The target is a hemerythrin-like domain-containing protein from Endozoicomonas: MSMLIDRIIKDHEHLTRLLVCLDKEIANYKEGASRRPRLSVIIDALDYLHNYPDSFHHPLESRLLAKLRPRITDTELRQKLEVIEDQHVEISQLTNNLIDRFESIKNDQIIPIDALLADYQRYADLQINHLRLENTCMIPAMQKLLTEEDVAAVTNALNDNPDPLFGAHLWDSYEDLYQFVIGTEKELATA

The starting design is a 65-residue minibinder: SSREIFEESKGYSDDEIRELIAALFKEYVAEHGEEEQNAYFLESIIRASEGDAELMLEMFLLFFR

The site is almost entirely helical. The binder's third and fourth helices lie against a target surface where Leu19, Val20, Ile128 and Leu131 sit among polar residues such as Glu13, Thr16, Arg132 and Asn135. The site extends to the target's C-terminal residues, from Glu185 to Ala191.

All structures and effects of sequence changes are inferred by computation, not measured. Each trial edits the best design so far, called the reference.

## Trial 1: R47F/A48M

In the binder's third helix, Arg47 forms a salt bridge with target Glu13, and Ala48 rests against Glu13 and Thr16. The R47F/A48M variant is predicted to lose much of its affinity. It has no reliable placement on the target. Loss of the charge pair or crowding at position 48 could each be responsible.

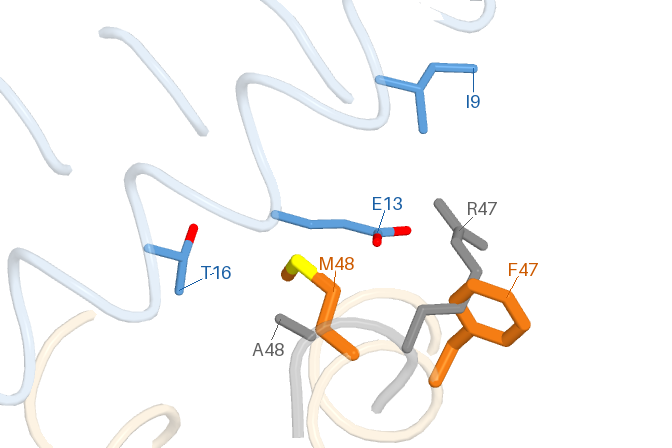
R47F/A48M is shown with old side chains in gray, new ones in orange, and target Ile9, Glu13 and Thr16 in blue. Throughout, dashed lines are the polar contacts of just the one model drawn; some don't hold up in repeat predictions, and the text doesn't count them.

## Trial 2: M59Y/F64Q

Met59, in the binder's fourth helix, lies across target Thr16, Arg17 and Val20, while binder loop residue Phe64 grazes target Arg132. When introduced together, M59Y/F64Q impairs predicted binding. The bound arrangement becomes uncertain. A rigid ring may fit poorly where flexible methionine lies, although the glutamine could also contribute.

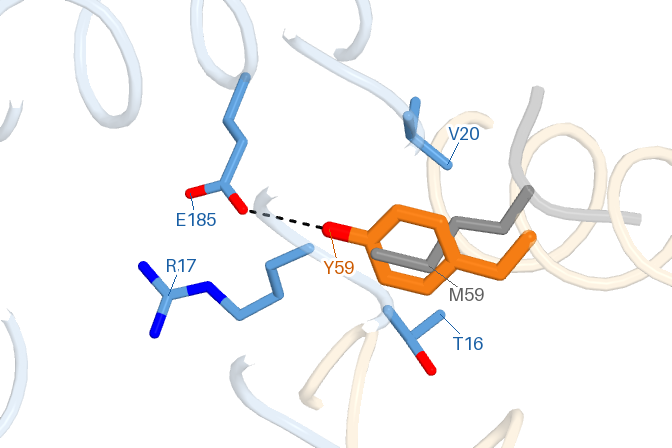
M59Y is shown with target Thr16, Arg17, Val20 and Glu185.

## Trial 3: A48K

A48K puts a long, positive side chain in place of the methyl group facing target Glu13 and Thr16. Against the reference, it likely loses on predicted binding by a wide margin. No dependable pose emerges. Although Glu13 offers an opposite charge, the space probably cannot hold a lysine.

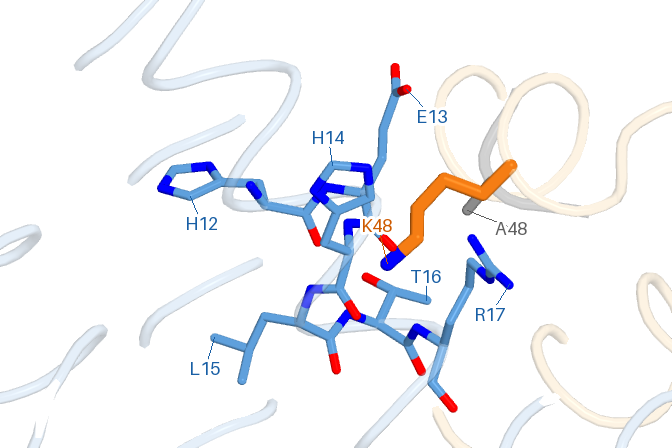
A48K is laid onto the earlier design's pose, beside target residues His12 through Arg17.

## Trial 4: A48Y

A48Y gives the same binder position, next to target Glu13 and Thr16, an uncharged aromatic ring. Introducing it is predicted to lower binding, though less severely than lysine does. The new contacts cannot be assigned with confidence. That both side chains fare worse than alanine suggests a limit on size where the helices approach.

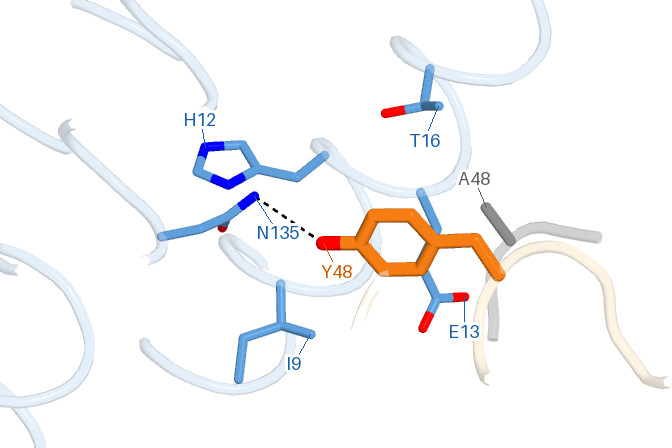
A48Y is shown with target Ile9, His12, Glu13, Thr16 and Asn135.

## Trial 5: E54K

Glu54, early in the binder's fourth helix, touches target Ala189. Given the charge reversal E54K, the variant is expected to far surpass the reference in binding, and it becomes the new reference.

Lys54 still touches Ala189 and adds a hydrogen bond to the backbone of target Ala191. Elsewhere, binder Arg47 and Leu55 gain packing against target Glu13 and Leu188 respectively, while binder Asn38 loses its hydrogen bond to target Arg132. Lysine can donate a hydrogen bond where glutamate cannot, and its charge probably suits the acidic end of the target chain.

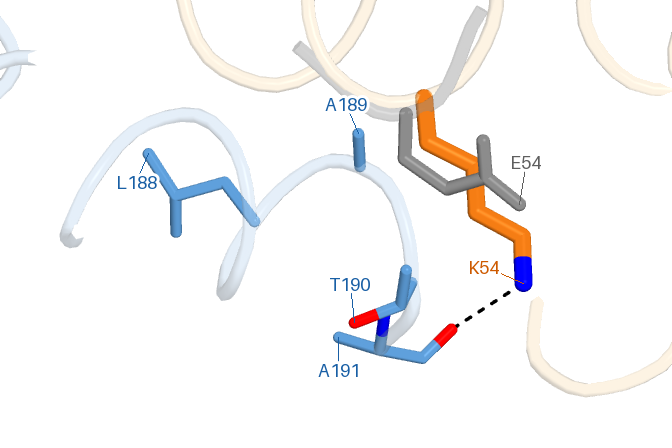
E54K is shown with target Leu188, Ala189, Thr190 and Ala191.

## Trial 6: L62M

Leu62, in the binder's fourth helix, meets target Val20, Asp23 and Ile128. What is modeled here is L62M, and it appears to enhance binding, so it joins E54K in the reference. Met62 keeps those partners and also reaches target Leu19. Its longer, unbranched side chain seems to extend farther into the hydrophobic patch.

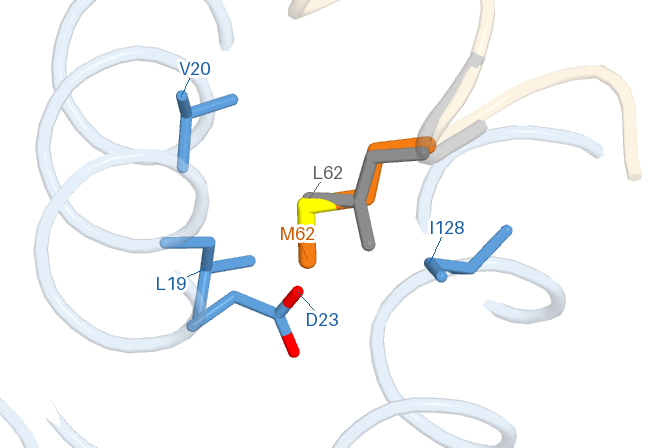
L62M is shown with target Leu19, Val20, Asp23 and Ile128.

## Trial 7: D52V

Asp52 sits in the loop before the binder's fourth helix, touching target Ala189. The D52V variant suffers a large loss of predicted affinity. Its position on the target is unresolved. Aspartate often stabilizes a turn or caps the start of a helix, so valine may disturb the binder's own shape.

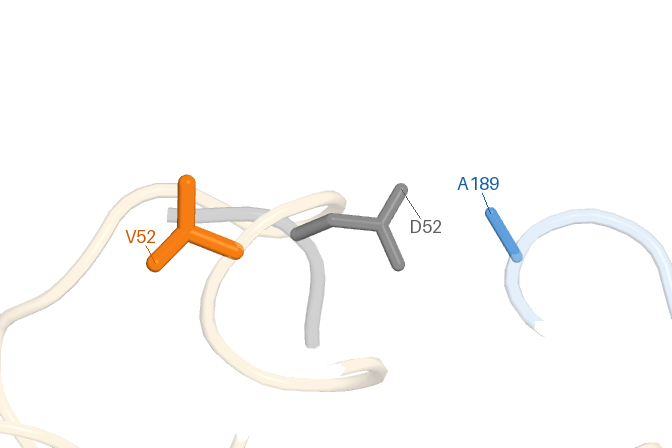
D52V is laid onto the earlier design's pose, near target Ala189.

## Trial 8: K54F

Binder Lys54 contacts target Ala189 and hydrogen-bonds to the Ala191 backbone. When introduced into this binder, K54F impairs computed binding. Phe54 lies against both alanines, but the hydrogen bond is gone. Nonpolar contact apparently does not make up for lysine's polar interaction.

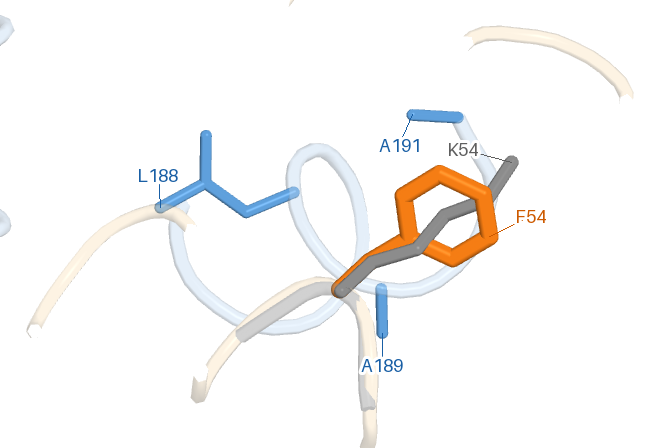
K54F is shown with target Leu188, Ala189 and Ala191.

## Trial 9: K54Y/F63I

This pair replaces binder Lys54, with its hydrogen bond to target Ala191, and binder Phe63, whose ring projects from the fourth helix among target Thr16, Leu19, Ile128 and Leu131. Against the reference, K54Y/F63I likely loses heavily on modeled binding.

Tyr54 only brushes the target's end. Ile63 keeps a backbone hydrogen bond to target Arg132 but packs against Ile128 alone. Binder Ser44 also loses its hydrogen bond to target Asn135, and binder Ala48 its contact with Thr16. Isoleucine plausibly underfills the hydrophobic patch, but its effect cannot be separated from the tyrosine's.

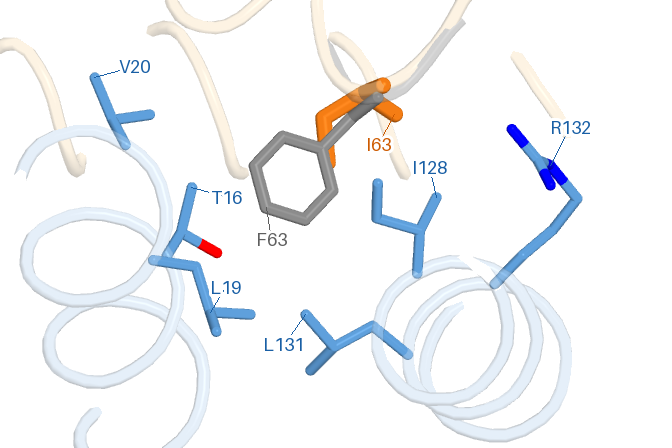
F63I is shown with target Thr16, Leu19, Val20, Ile128, Leu131 and Arg132.

## Trial 10: D52F

D52F replaces the binder's loop aspartate, beside target Ala189, with an aromatic residue. Introducing it is expected to lower binding sharply. As with valine, the complex cannot be modeled reliably. Hydrophobic residues of quite different shape both fare badly, which suggests that the loop depends on aspartate's short polar side chain.

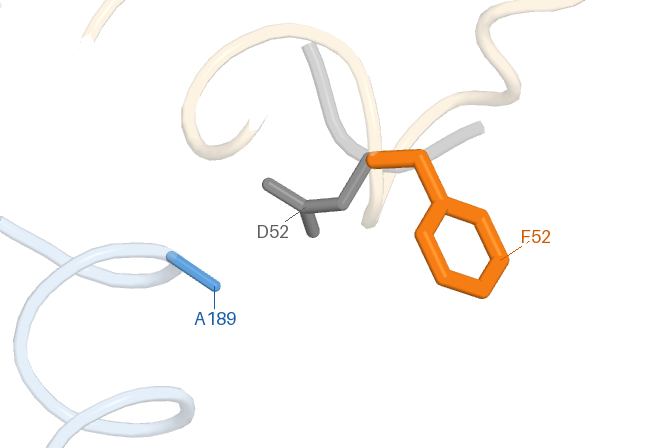
D52F is laid onto the earlier design's pose, near target Ala189.

## Trial 11: F41I/I45M

In the binder's third helix, Phe41 covers target Leu131, Arg132 and Asn135, while Ile45 just reaches target Thr16. Given F41I/I45M, the variant is expected to fall far short of the reference in binding.

Ile41 contacts target Arg132 and Thr136, and Met45 finds no consistent partner. Binder Asn38 and Phe63 gain contacts with Arg132, but binder Ser44, Ala48 and Phe63 lose theirs with target Asn135, Thr16 and Leu19 respectively. Such scattered changes suggest that the helices sit differently, which either edit could cause.

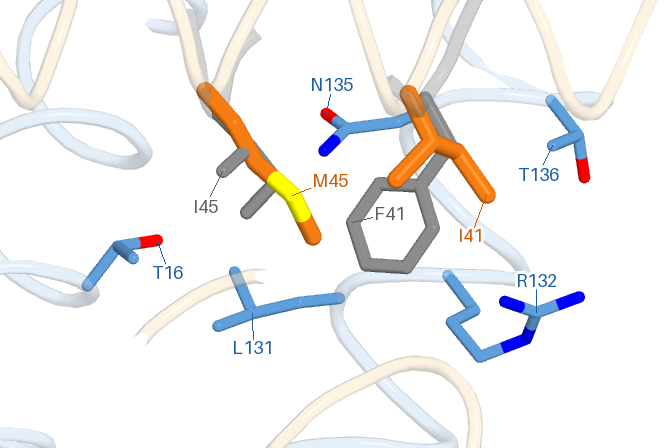
F41I/I45M is shown with target Thr16, Leu131, Arg132, Asn135 and Thr136.

## Trial 12: M62Y

Binder Met62 lies among target Leu19, Val20, Asp23 and Ile128. The edit modeled in this case is M62Y, and it appears to impair binding greatly. Tyr62 keeps the other partners but misses Leu19, which neighboring binder Phe63 also loses. The ring is probably too broad and rigid to follow methionine's path.

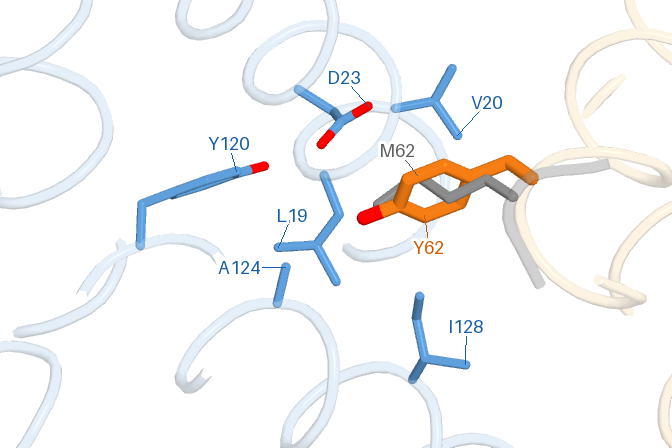
M62Y is shown with target Leu19, Val20, Asp23, Tyr120, Ala124 and Ile128.

## Trial 13: E34W

Glu34, in a binder loop, makes only glancing contact with target Lys80. The E34W variant is predicted to lose a great deal of affinity. Trp34 has no stable contact with the target. The contacts do not explain a loss this large.

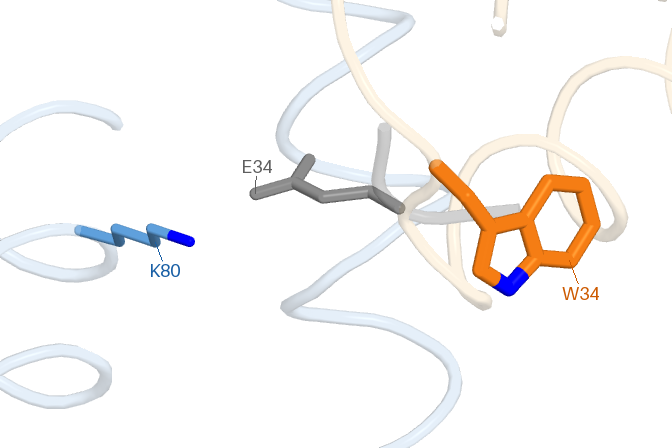
E34W is shown with target Lys80.

## Trial 14: K54V

K54V puts a short, branched residue in place of the binder lysine that reaches target Ala189 and Ala191. When introduced, it impairs predicted binding. Val54 touches only Ala189, and binder Phe41 loses contact with target Asn135. As with phenylalanine at position 54, the missing hydrogen bond and charge are the likely cost.

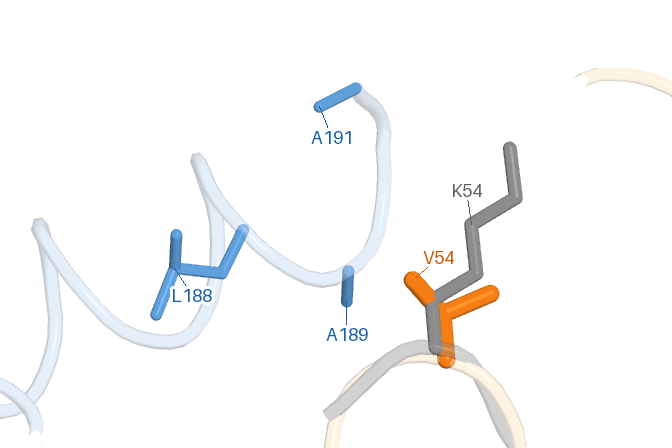
K54V is shown with target Leu188, Ala189 and Ala191.

## Trial 15: F6W/E58Y

Phe6, in the binder's first helix, skims target Ala191. Glu58, in its fourth, touches target Leu188 and forms a salt bridge with target Lys24. Against the reference, F6W/E58Y likely wins on predicted binding, and both edits are carried forward.

Trp6 rests on Leu188 and Ala191, Tyr58 spans target Val20 and Leu188, and binder Lys10 gains contact with Ala191. Broader packing around Leu188 seems to outweigh the lost salt bridge, though neither edit can be credited alone.

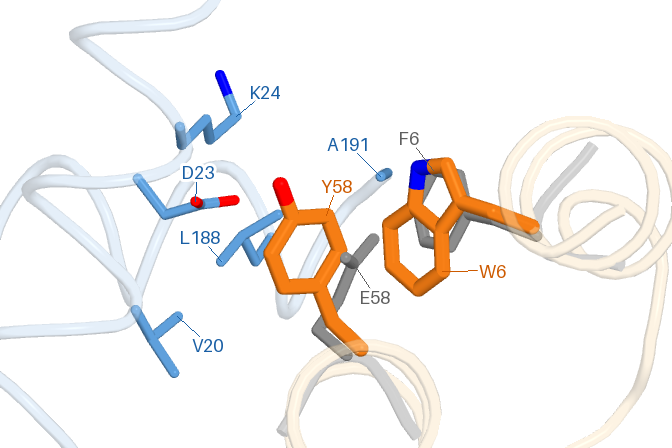
F6W/E58Y is shown with target Val20, Asp23, Lys24, Leu188 and Ala191.

## Trial 16: Y58L

Binder Tyr58 now bridges target Val20 and Leu188. Introducing Y58L is predicted to lower binding steeply. Leu58 touches the same residues, but binder Trp6 and Lys10 lose target Ala191, and binder Phe41 loses target Asn135. The larger ring may fill this space better, although the contacts alone do not account for the size of the drop.

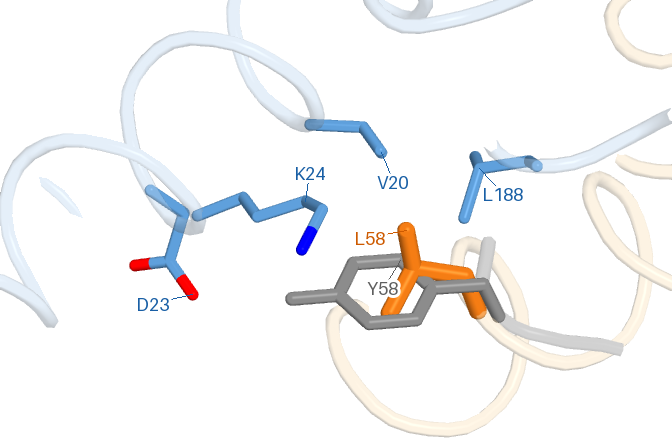
Y58L is shown with target Val20, Asp23, Lys24 and Leu188.

## Trial 17: F41L

Binder Phe41 lies against target Leu131, Arg132 and Asn135. Given F41L, the variant is expected to roughly equal the reference in binding, and the edit is not carried forward.

Leu41 contacts target Arg132 and Thr136. Binder Tyr58 gains a hydrogen bond to target Asp23, while binder Trp6 and Lys10 lose target Ala191 and binder Tyr40 loses Asn135. An aromatic ring seems dispensable at position 41. Since isoleucine has the same partners in trial 11, that loss may stem from its branching near the backbone or from I45M.

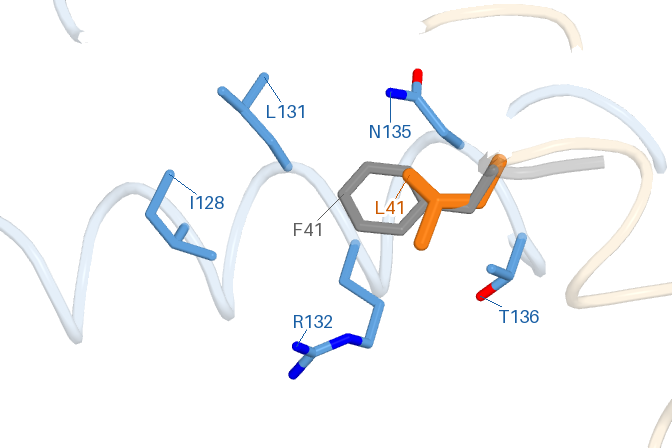
F41L is shown with target Ile128, Leu131, Arg132, Asn135 and Thr136.

## What the predictions favor

The best design carries F6W/E54K/E58Y/L62M and is predicted to bind far better than the start, with a confidently modeled interface: SSREIWEESKGYSDDEIRELIAALFKEYVAEHGEEEQNAYFLESIIRASEGDAKLMLYMFLMFFR

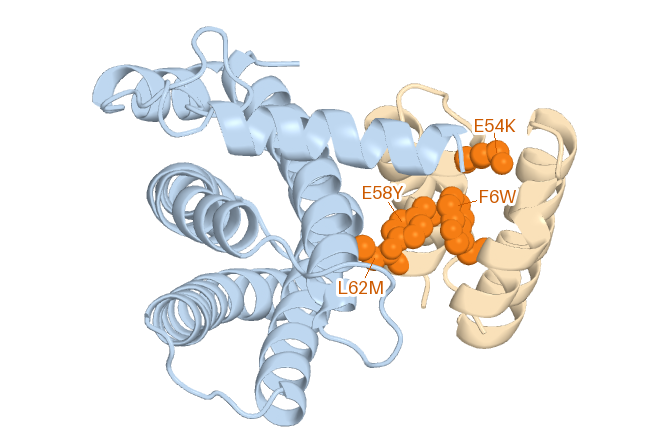
The whole final complex is shown with the target in pale blue, the binder in pale orange, and side chains that differ from the start as orange spheres.

The predictions favor a hydrophobic face on the binder's fourth helix, with flexible Met59 and Met62 and aromatic Phe63 covering the target patch around Leu19, Val20 and Ile128. At the target's C-terminal end, they favor a positive hydrogen-bond donor, binder Lys54, and the aromatic pair Trp6 and Tyr58 around target Leu188. The binder's third helix does best with small Ala48 and accepts phenylalanine or leucine at 41. Binder Ser44, Arg47 and Arg65 supply polar links to target Asn135, Glu13 and Asp125 respectively, though none is tested alone.

The predictions disfavor bulk at binder position 48, tyrosine at 62, leucine in place of Tyr58, and acidic or nonpolar residues at 54. They also weigh against hydrophobic replacements for the binder's loop residues Glu34 and Asp52, even though these touch little of the target.